Student: The target is a TetR/AcrR family transcriptional regulator, with sequence MSALNEESRQIVASLAQRVGPDADTARIAQAIVSTLQAIDAALTPIIGQQGVAALYRRSLHLCASRHPRVAHLSDRVQASLDLKALDSVLVTESEADALLFGEVMLTTFYELLTTLIGPSLTARLLRDVWTPSLSDTSAQENSP

The starting minibinder is MGERLEILKRLAEKILELVKRLIRRATNKEERKKLRDIKEVLERLKENLEEDEGDNGDDSDADLEVLADIVEDLKENVRKLLKN

Predicted starting complex, target first:
């Protein structure tokens, strides 16, 4: 129906690519952190660190209110507000819950930004986020 | 409803005018590209604020707070570019 559904599929697919097969919770957490770091790198030069943090805070609030299964995790992540601590919060969760959180958080973030600045600009600013960095891909080399 | 929204619109407009002047003065291609992205973000935010005034009443109070934080941070980002 909407273009956001196709963008959501791209986001979920990109996260799945970073996670890889047979992932434990630690790898899922690292994939989520890597994706959020890529978003931060893409947006901070444009809207600043405070603007990106505001988007994160709103996205976490929406996750908690709209998705009961991840509300506890969203609240814990919101309390940390620190990407360095994010993986320590995520690794305490089941693989299924960590992955669900990542999918929901990233799609919520994308939808929020799209609401604020429109789909065309959002897609352009985040274009490189959904393609894993060469350092991430090169360092692994033996993805599936 | 209008006073907060109007303040944000005026702030976004002032920042946009400043960014347009910075683009004209920029001599570095990387700086100019960054300023153009900032300009486009501000233009879309300003359009969003004008549409909220007319017909967007969903989660708009909380989205307005995010917009305000982003506009304020854009102001600070532009200020840093002016100093350097």
């Amino acid at each position: 129906m909407s273009a956001l559904n196709e963008e959501s599929r791209q986001i979920v697919a990109s996260l799945a690519q970073r996670v890889g097969p047979d992932a434990d919770t630690a790898r899922i957490a690292q994939a989520i952190v890597s994706t959020l770091q890529a978003i931060d790198a893409a947006l901070t030069p444009i809207i600043g660190q405070q603007g990106v943090a505001a988007l994160y805070r709103r996205s976490l609030h929406l996750c908690a209110s709209r998705h009961p299964r991840v509300a506890h995790l969203s609240d814990r992540v919101q309390a940390s507000l620190d990407l360095k601590a994010l993986d320590s919060v995520l690794v305490t969760e089941s693989e299924a819950d960590a992955l669900l959180f990542g999918e929901v958080m990233l799609t919520t973030f994308y939808e929020l930004l799209t609401t604020l600045i429109g789909p065309s600009l959002t897609a352009r600013l985040l274009r490189d986020v959904w393609t894993p960095s060469l350092s991430d891909t090169s360092a692994q080399e033996n993805s599936p | 409803m209008g006073e907060r929204l109007e303040i944000l619109k005026r702030l976004a407009e002032k920042i946009l005018e400043l960014v347009k002047r910075l683009i004209r003065r920029a001599t570095n291609k990387e700086e100019r590209k960054k300023l153009r992205d900032i300009k486009e973000v501000l233009e879309r935010l300003k359009e969003n604020l004008e549409e909220d005034e007319g017909d967007n009443g969903d989660d708009s109070d909380a989205d307005l707070e995010v917009l305000a934080d982003i506009v304020e941070d854009l102001k600070e980002n532009v200020r840093k570019l002016l100093k350097n």

Tutor: All structures and binding outcomes here are predictions from modeled complexes, not measurements.

Student: The first mutant has D37F and D58E. Binder Asp37, in helix 2, rests on target Ile46 and Leu125 and forms a salt bridge with Arg124; binder Asp58 has no steady contact.

Tutor: Predicted binding is weaker. Glu58 makes no steady contact either. Phe37 adds target Leu121 but gives up the salt bridge, which may outweigh the extra packing.

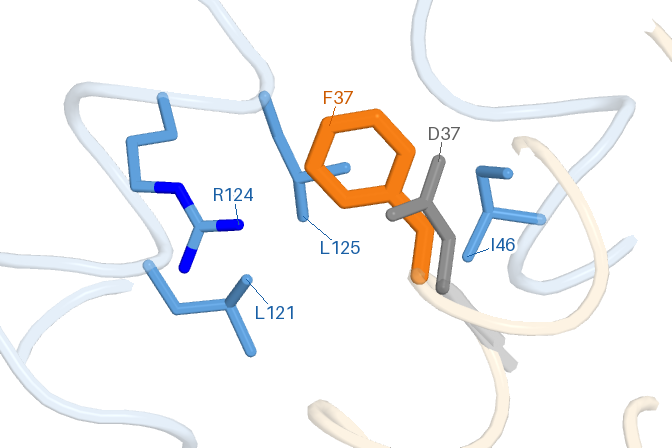
D37F near target Ile46, Leu121, Arg124 and Leu125, with the old side chain gray, the new one orange and target residues blue. Throughout, dashed lines are the polar contacts of just the one model drawn; only those that persist from model to model count as bonds in the text.

Student: What about K34H with D73A? Binder Lys34 touches target Pro45, while Asp73, in helix 3, lies against target Ile47 and Gly48 and hydrogen-bonds to the backbone from Gln49 to Gly51.

Tutor: Computed binding goes up, and this becomes the parent sequence. His34 adds a hydrogen bond to the target's Pro45 backbone; Ala73 touches only Gln50. Either the new bond or avoiding a partly buried charge could be responsible.

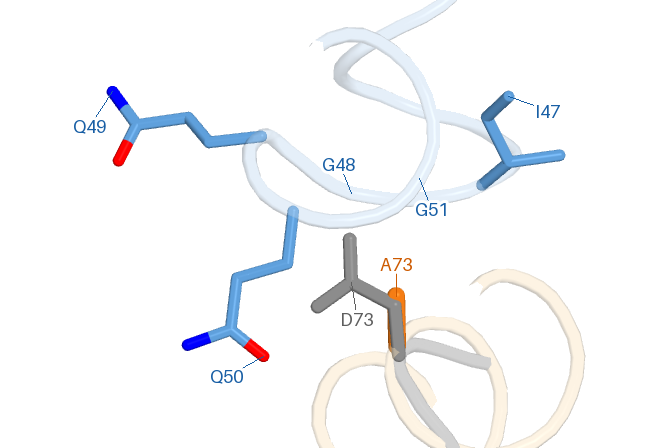
D73A beside target Ile47 through Gly51.

Student: And D37V, R44I and L45W? In helix 2, Asp37 pairs with target Arg124, Arg44 touches target Ile117, and Leu45 meets target Leu116 and Ile117.

Tutor: Predicted binding is much weaker, with no reliable complex. Tryptophan may be too bulky, but three replacements share the blame.

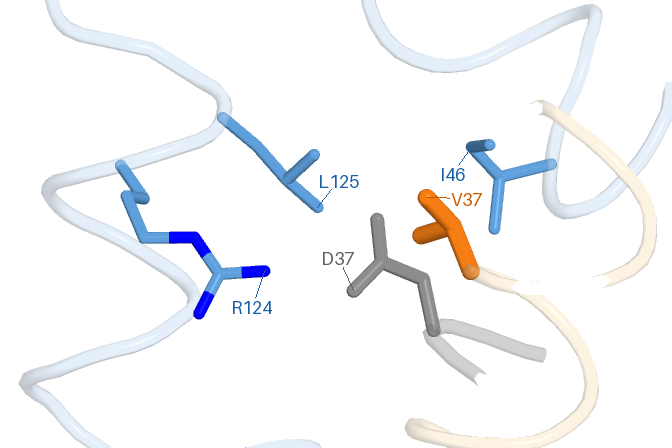
D37V near target Ile46, Arg124 and Leu125.

Student: Consider I38H, D63E and N77A. Binder Ile38 touches target Ile46, Asp63 pairs with target Arg58, and Asn77 hydrogen-bonds to the target backbone at Pro45 and Ile46.

Tutor: These are predicted to be very harmful, leaving the binder's placement uncertain. Alanine cannot make asparagine's side-chain hydrogen bonds, which might contribute.

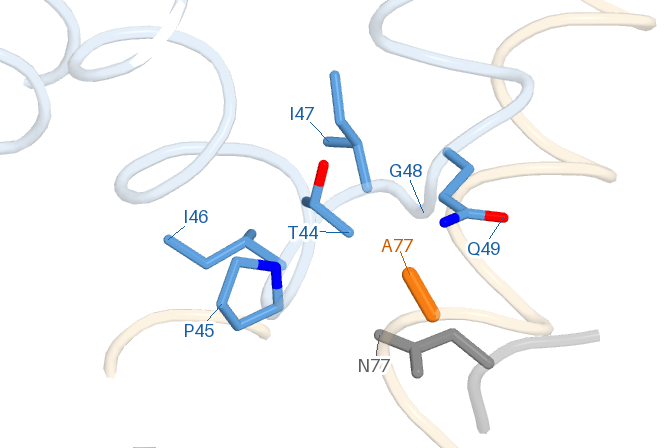
N77A laid onto the parent's pose, near target Thr44 through Gln49.

Student: What does L67F do? Binder Leu67, in helix 3, sits against target Leu116.

Tutor: It is predicted to diminish binding. Phe67 only grazes Leu116, although binder Asn48 gains a hydrogen bond to that residue's backbone. A flat ring probably fits less snugly than branched leucine.

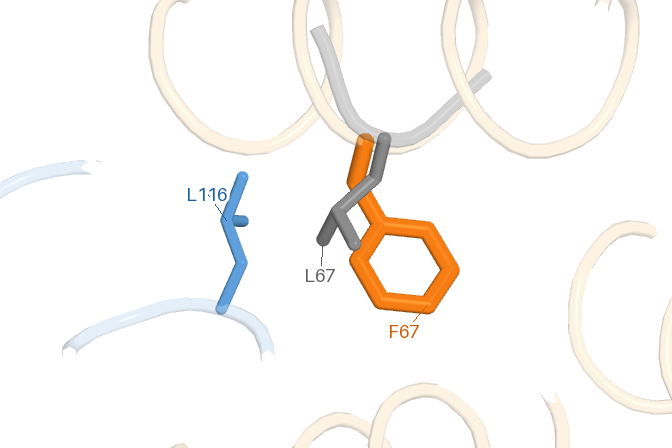
L67F beside target Leu116.

Student: How about E40N, L45K and N77Q? Binder Glu40 touches target Leu121 and pairs with Arg124, Leu45 meets target Leu116 and Ile117, and Asn77 bonds to the target backbone.

Tutor: Computed binding drops sharply, and no dependable arrangement emerges. Losing a salt bridge and putting a charge on a hydrophobic patch are both plausible causes.

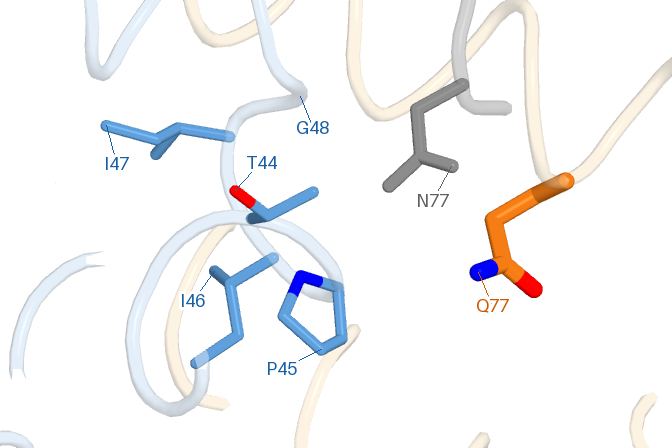
N77Q laid onto the parent's pose, near target Thr44 through Gly48.

Student: And N77Y alone, replacing the asparagine bonded to target Pro45 and Ile46?

Tutor: Predicted binding is weaker. Tyr77 spreads across target Pro45 through Gly48 and keeps only the Pro45 hydrogen bond. Binder Val66 gains target Leu116, but Asp63 loses target Arg58. The added packing apparently cannot repay the lost polar contacts.

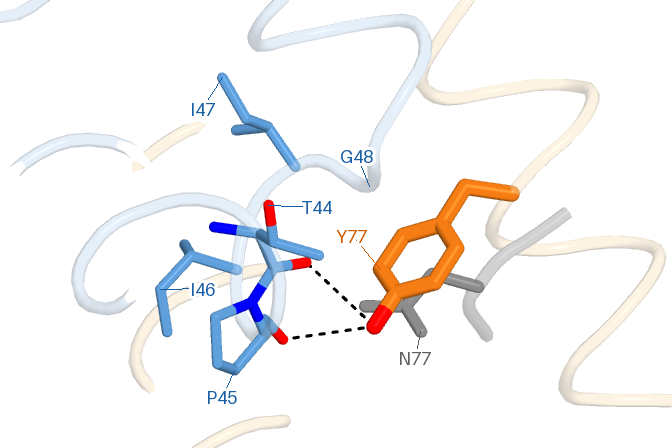
N77Y beside target Thr44 through Gly48.

Student: R44E reverses the charge of the binder arginine lying on target Ile117. What happens?

Tutor: Computed binding goes down. Glu44 still touches Ile117, so the contacts don't explain it. Perhaps negative charge is unwelcome here.

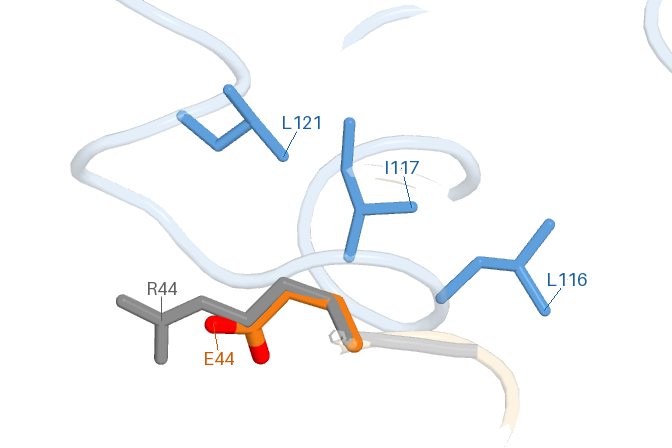
R44E near target Leu116, Ile117 and Leu121.

Student: And R44D, at that same contact with target Ile117?

Tutor: This is predicted to be very harmful, with no trustworthy complex. Aspartate is shorter than glutamate and less suited to helices, which may explain the larger loss.

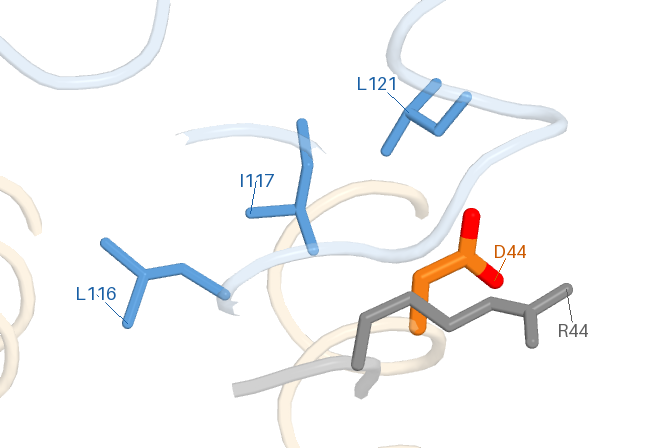
R44D near target Leu116, Ile117 and Leu121.

Student: What of V41E with L74Y? Binder Val41 touches target Ile46 and Leu121, and Leu74 touches target Ile47.

Tutor: Predicted binding is far weaker, and the binder finds no clear position. Either a charge or a large ring could disrupt this hydrophobic packing.

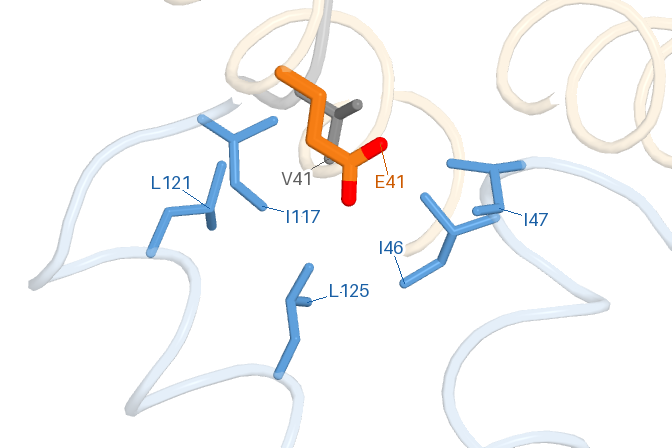
V41E laid onto the parent's pose, near target Ile46, Ile47, Ile117, Leu121 and Leu125.

Student: I38Y replaces the helix 2 isoleucine against target Ile46. How does it fare?

Tutor: It is predicted to diminish binding greatly, leaving no convincing complex. A rigid ring may not fit here, consistent with the earlier mutant containing histidine.

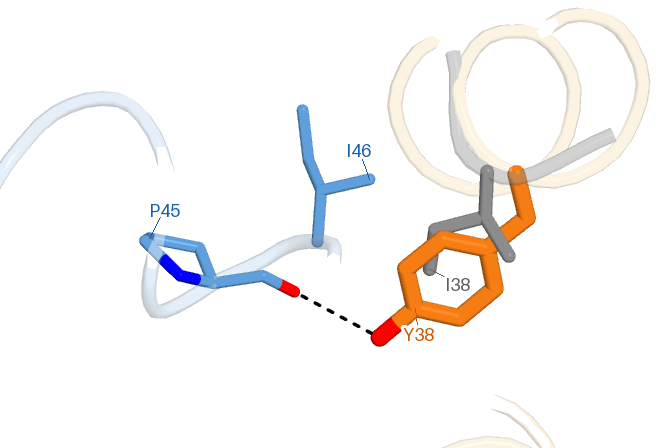
I38Y beside target Pro45 and Ile46.

Student: Take D63W, I70Y and L74M, in helix 3. Asp63 pairs with target Arg58, Ile70 meets target Ile47, Gly51 and Leu55, and Leu74 touches target Ile47.

Tutor: Computed binding falls steeply, with the arrangement unresolved. Tyrosine could crowd the target helix at Gly51, though its effect isn't isolated.

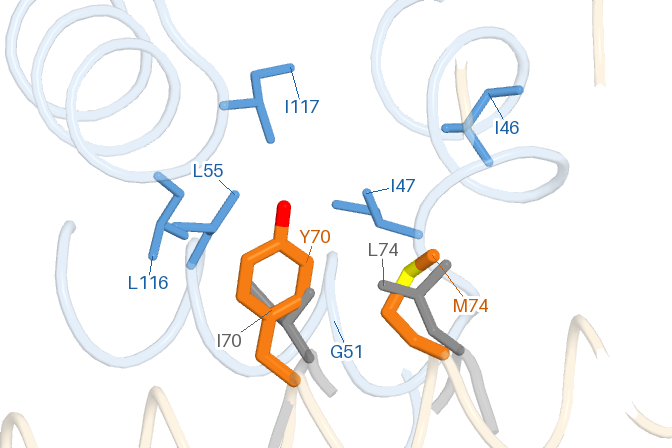
I70Y and L74M near target Ile47, Gly51, Leu55 and Leu116.

Student: What about I38K, again replacing the isoleucine on target Ile46?

Tutor: It is predicted to be helpful and joins the parent sequence. Lys38 still touches Ile46 and adds a hydrogen bond to the target's Pro45 backbone. Binder Asn77 loses its Pro45 bond and Val41 its packing, while Asn48 and Val66 gain target Leu116. Lysine's flexible stem probably fits where rings cannot, delivering its amine to the backbone.

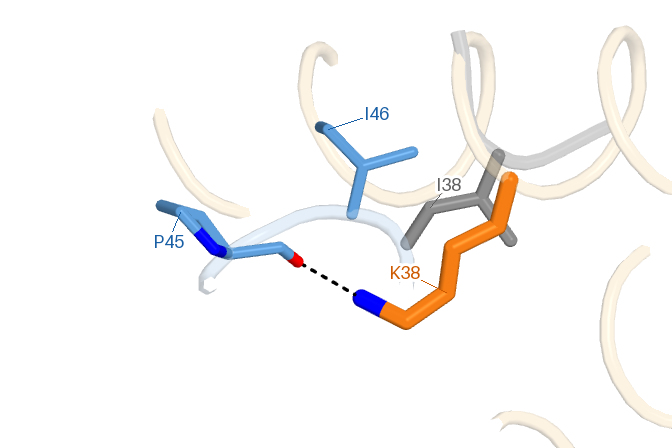
I38K beside target Pro45 and Ile46.

Student: And K38V with R44F? Binder Lys38 holds target Pro45 and Ile46, and Arg44 touches target Ile117.

Tutor: Predicted binding is much weaker, without a reliable pose. Valine cannot supply lysine's hydrogen bond, but losing the arginine may matter too.

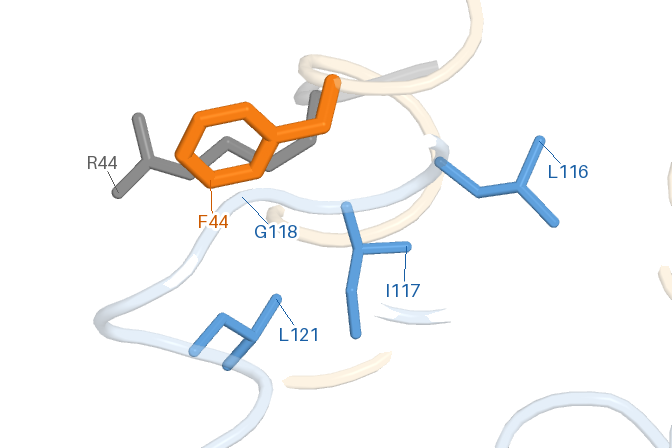
R44F near target Leu116, Ile117, Gly118 and Leu121.

Student: Consider D37Q, K38I and A73L. Binder Asp37 pairs with target Arg124, Lys38 bonds to target Pro45, and Ala73 touches target Gln50.

Tutor: Computed binding goes far down, and the placement is uncertain. Earlier parents formed a complex with Ile38, so suspicion falls more on the lost charge at 37 or the bulk at 73.

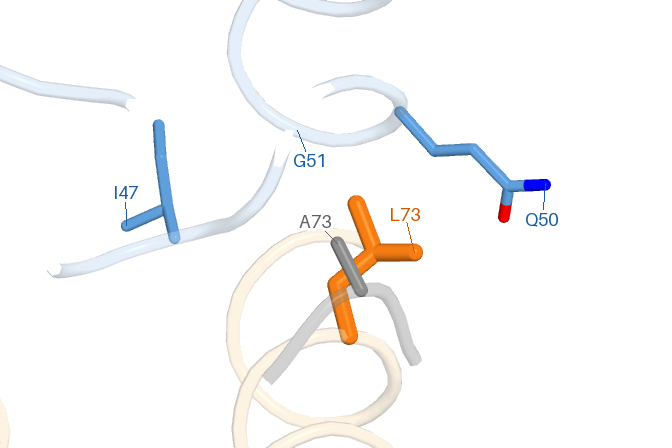
A73L beside target Ile47, Gln50 and Gly51.

Student: How about N48T, E50K and D63L? Binder Asn48 hydrogen-bonds to the target backbone at Thr115 and Leu116; binder Glu50 and Asp63 have no steady contact in this parent.

Tutor: Together they are predicted to boost binding, and all are kept. Thr48 retains the bond to target Leu116 and packs against it, Leu63 reaches target Thr115 and Leu116, and Lys50 makes no steady contact. Better coverage of Leu116 is a likely reason, though no single replacement can be credited.

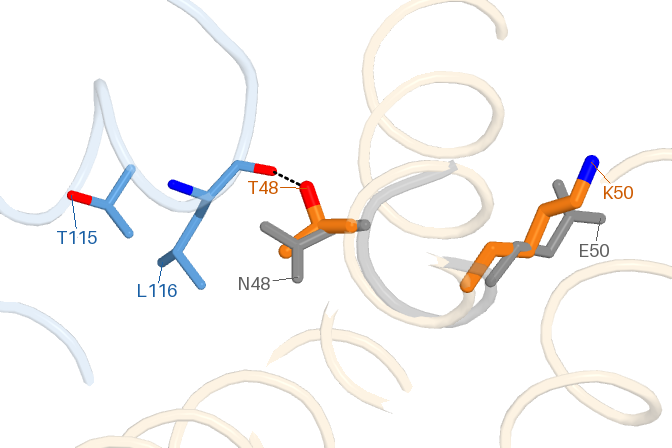
N48T and E50K, with target Thr115 and Leu116.

Student: Which design is best overall?

Tutor: That mutant, carrying K34H, I38K, N48T, E50K, D63L and D73A. Its modeled interface is confident, and predicted binding is far stronger than at the start. Its sequence is MGERLEILKRLAEKILELVKRLIRRATNKEERKHLRDKKEVLERLKETLKEDEGDNGDDSDALLEVLADIVEALKENVRKLLKN

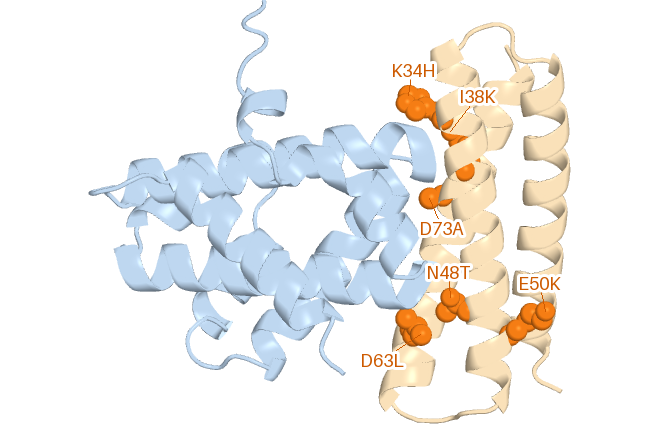
The final complex, with the target pale blue, the binder pale orange and side chains changed from the start as orange spheres.

Student: So what does this target want from a binder?

Tutor: The predictions favor aliphatic side chains on its hydrophobic patches: binder Leu45, Leu63, Val66 and Leu67 around target Leu116, Ile70 on target Gly51 and Leu55, and Leu74 on target Ile47. They favor hydrogen bonds to the target backbone, from Lys38 to Pro45 and from Thr48 to Leu116. The best design also keeps His34 on target Pro45, Asp37 on target Ile46 and Leu125, Glu40 paired with target Arg124, Arg44 on target Ile117, and a small Ala73.

They disfavor acids at binder position 44 and large rings at 38, 67 and 77. Rings at 37, 45, 70 and 74 and charges at 41 and 45 also look risky, though that evidence comes only from combined replacements.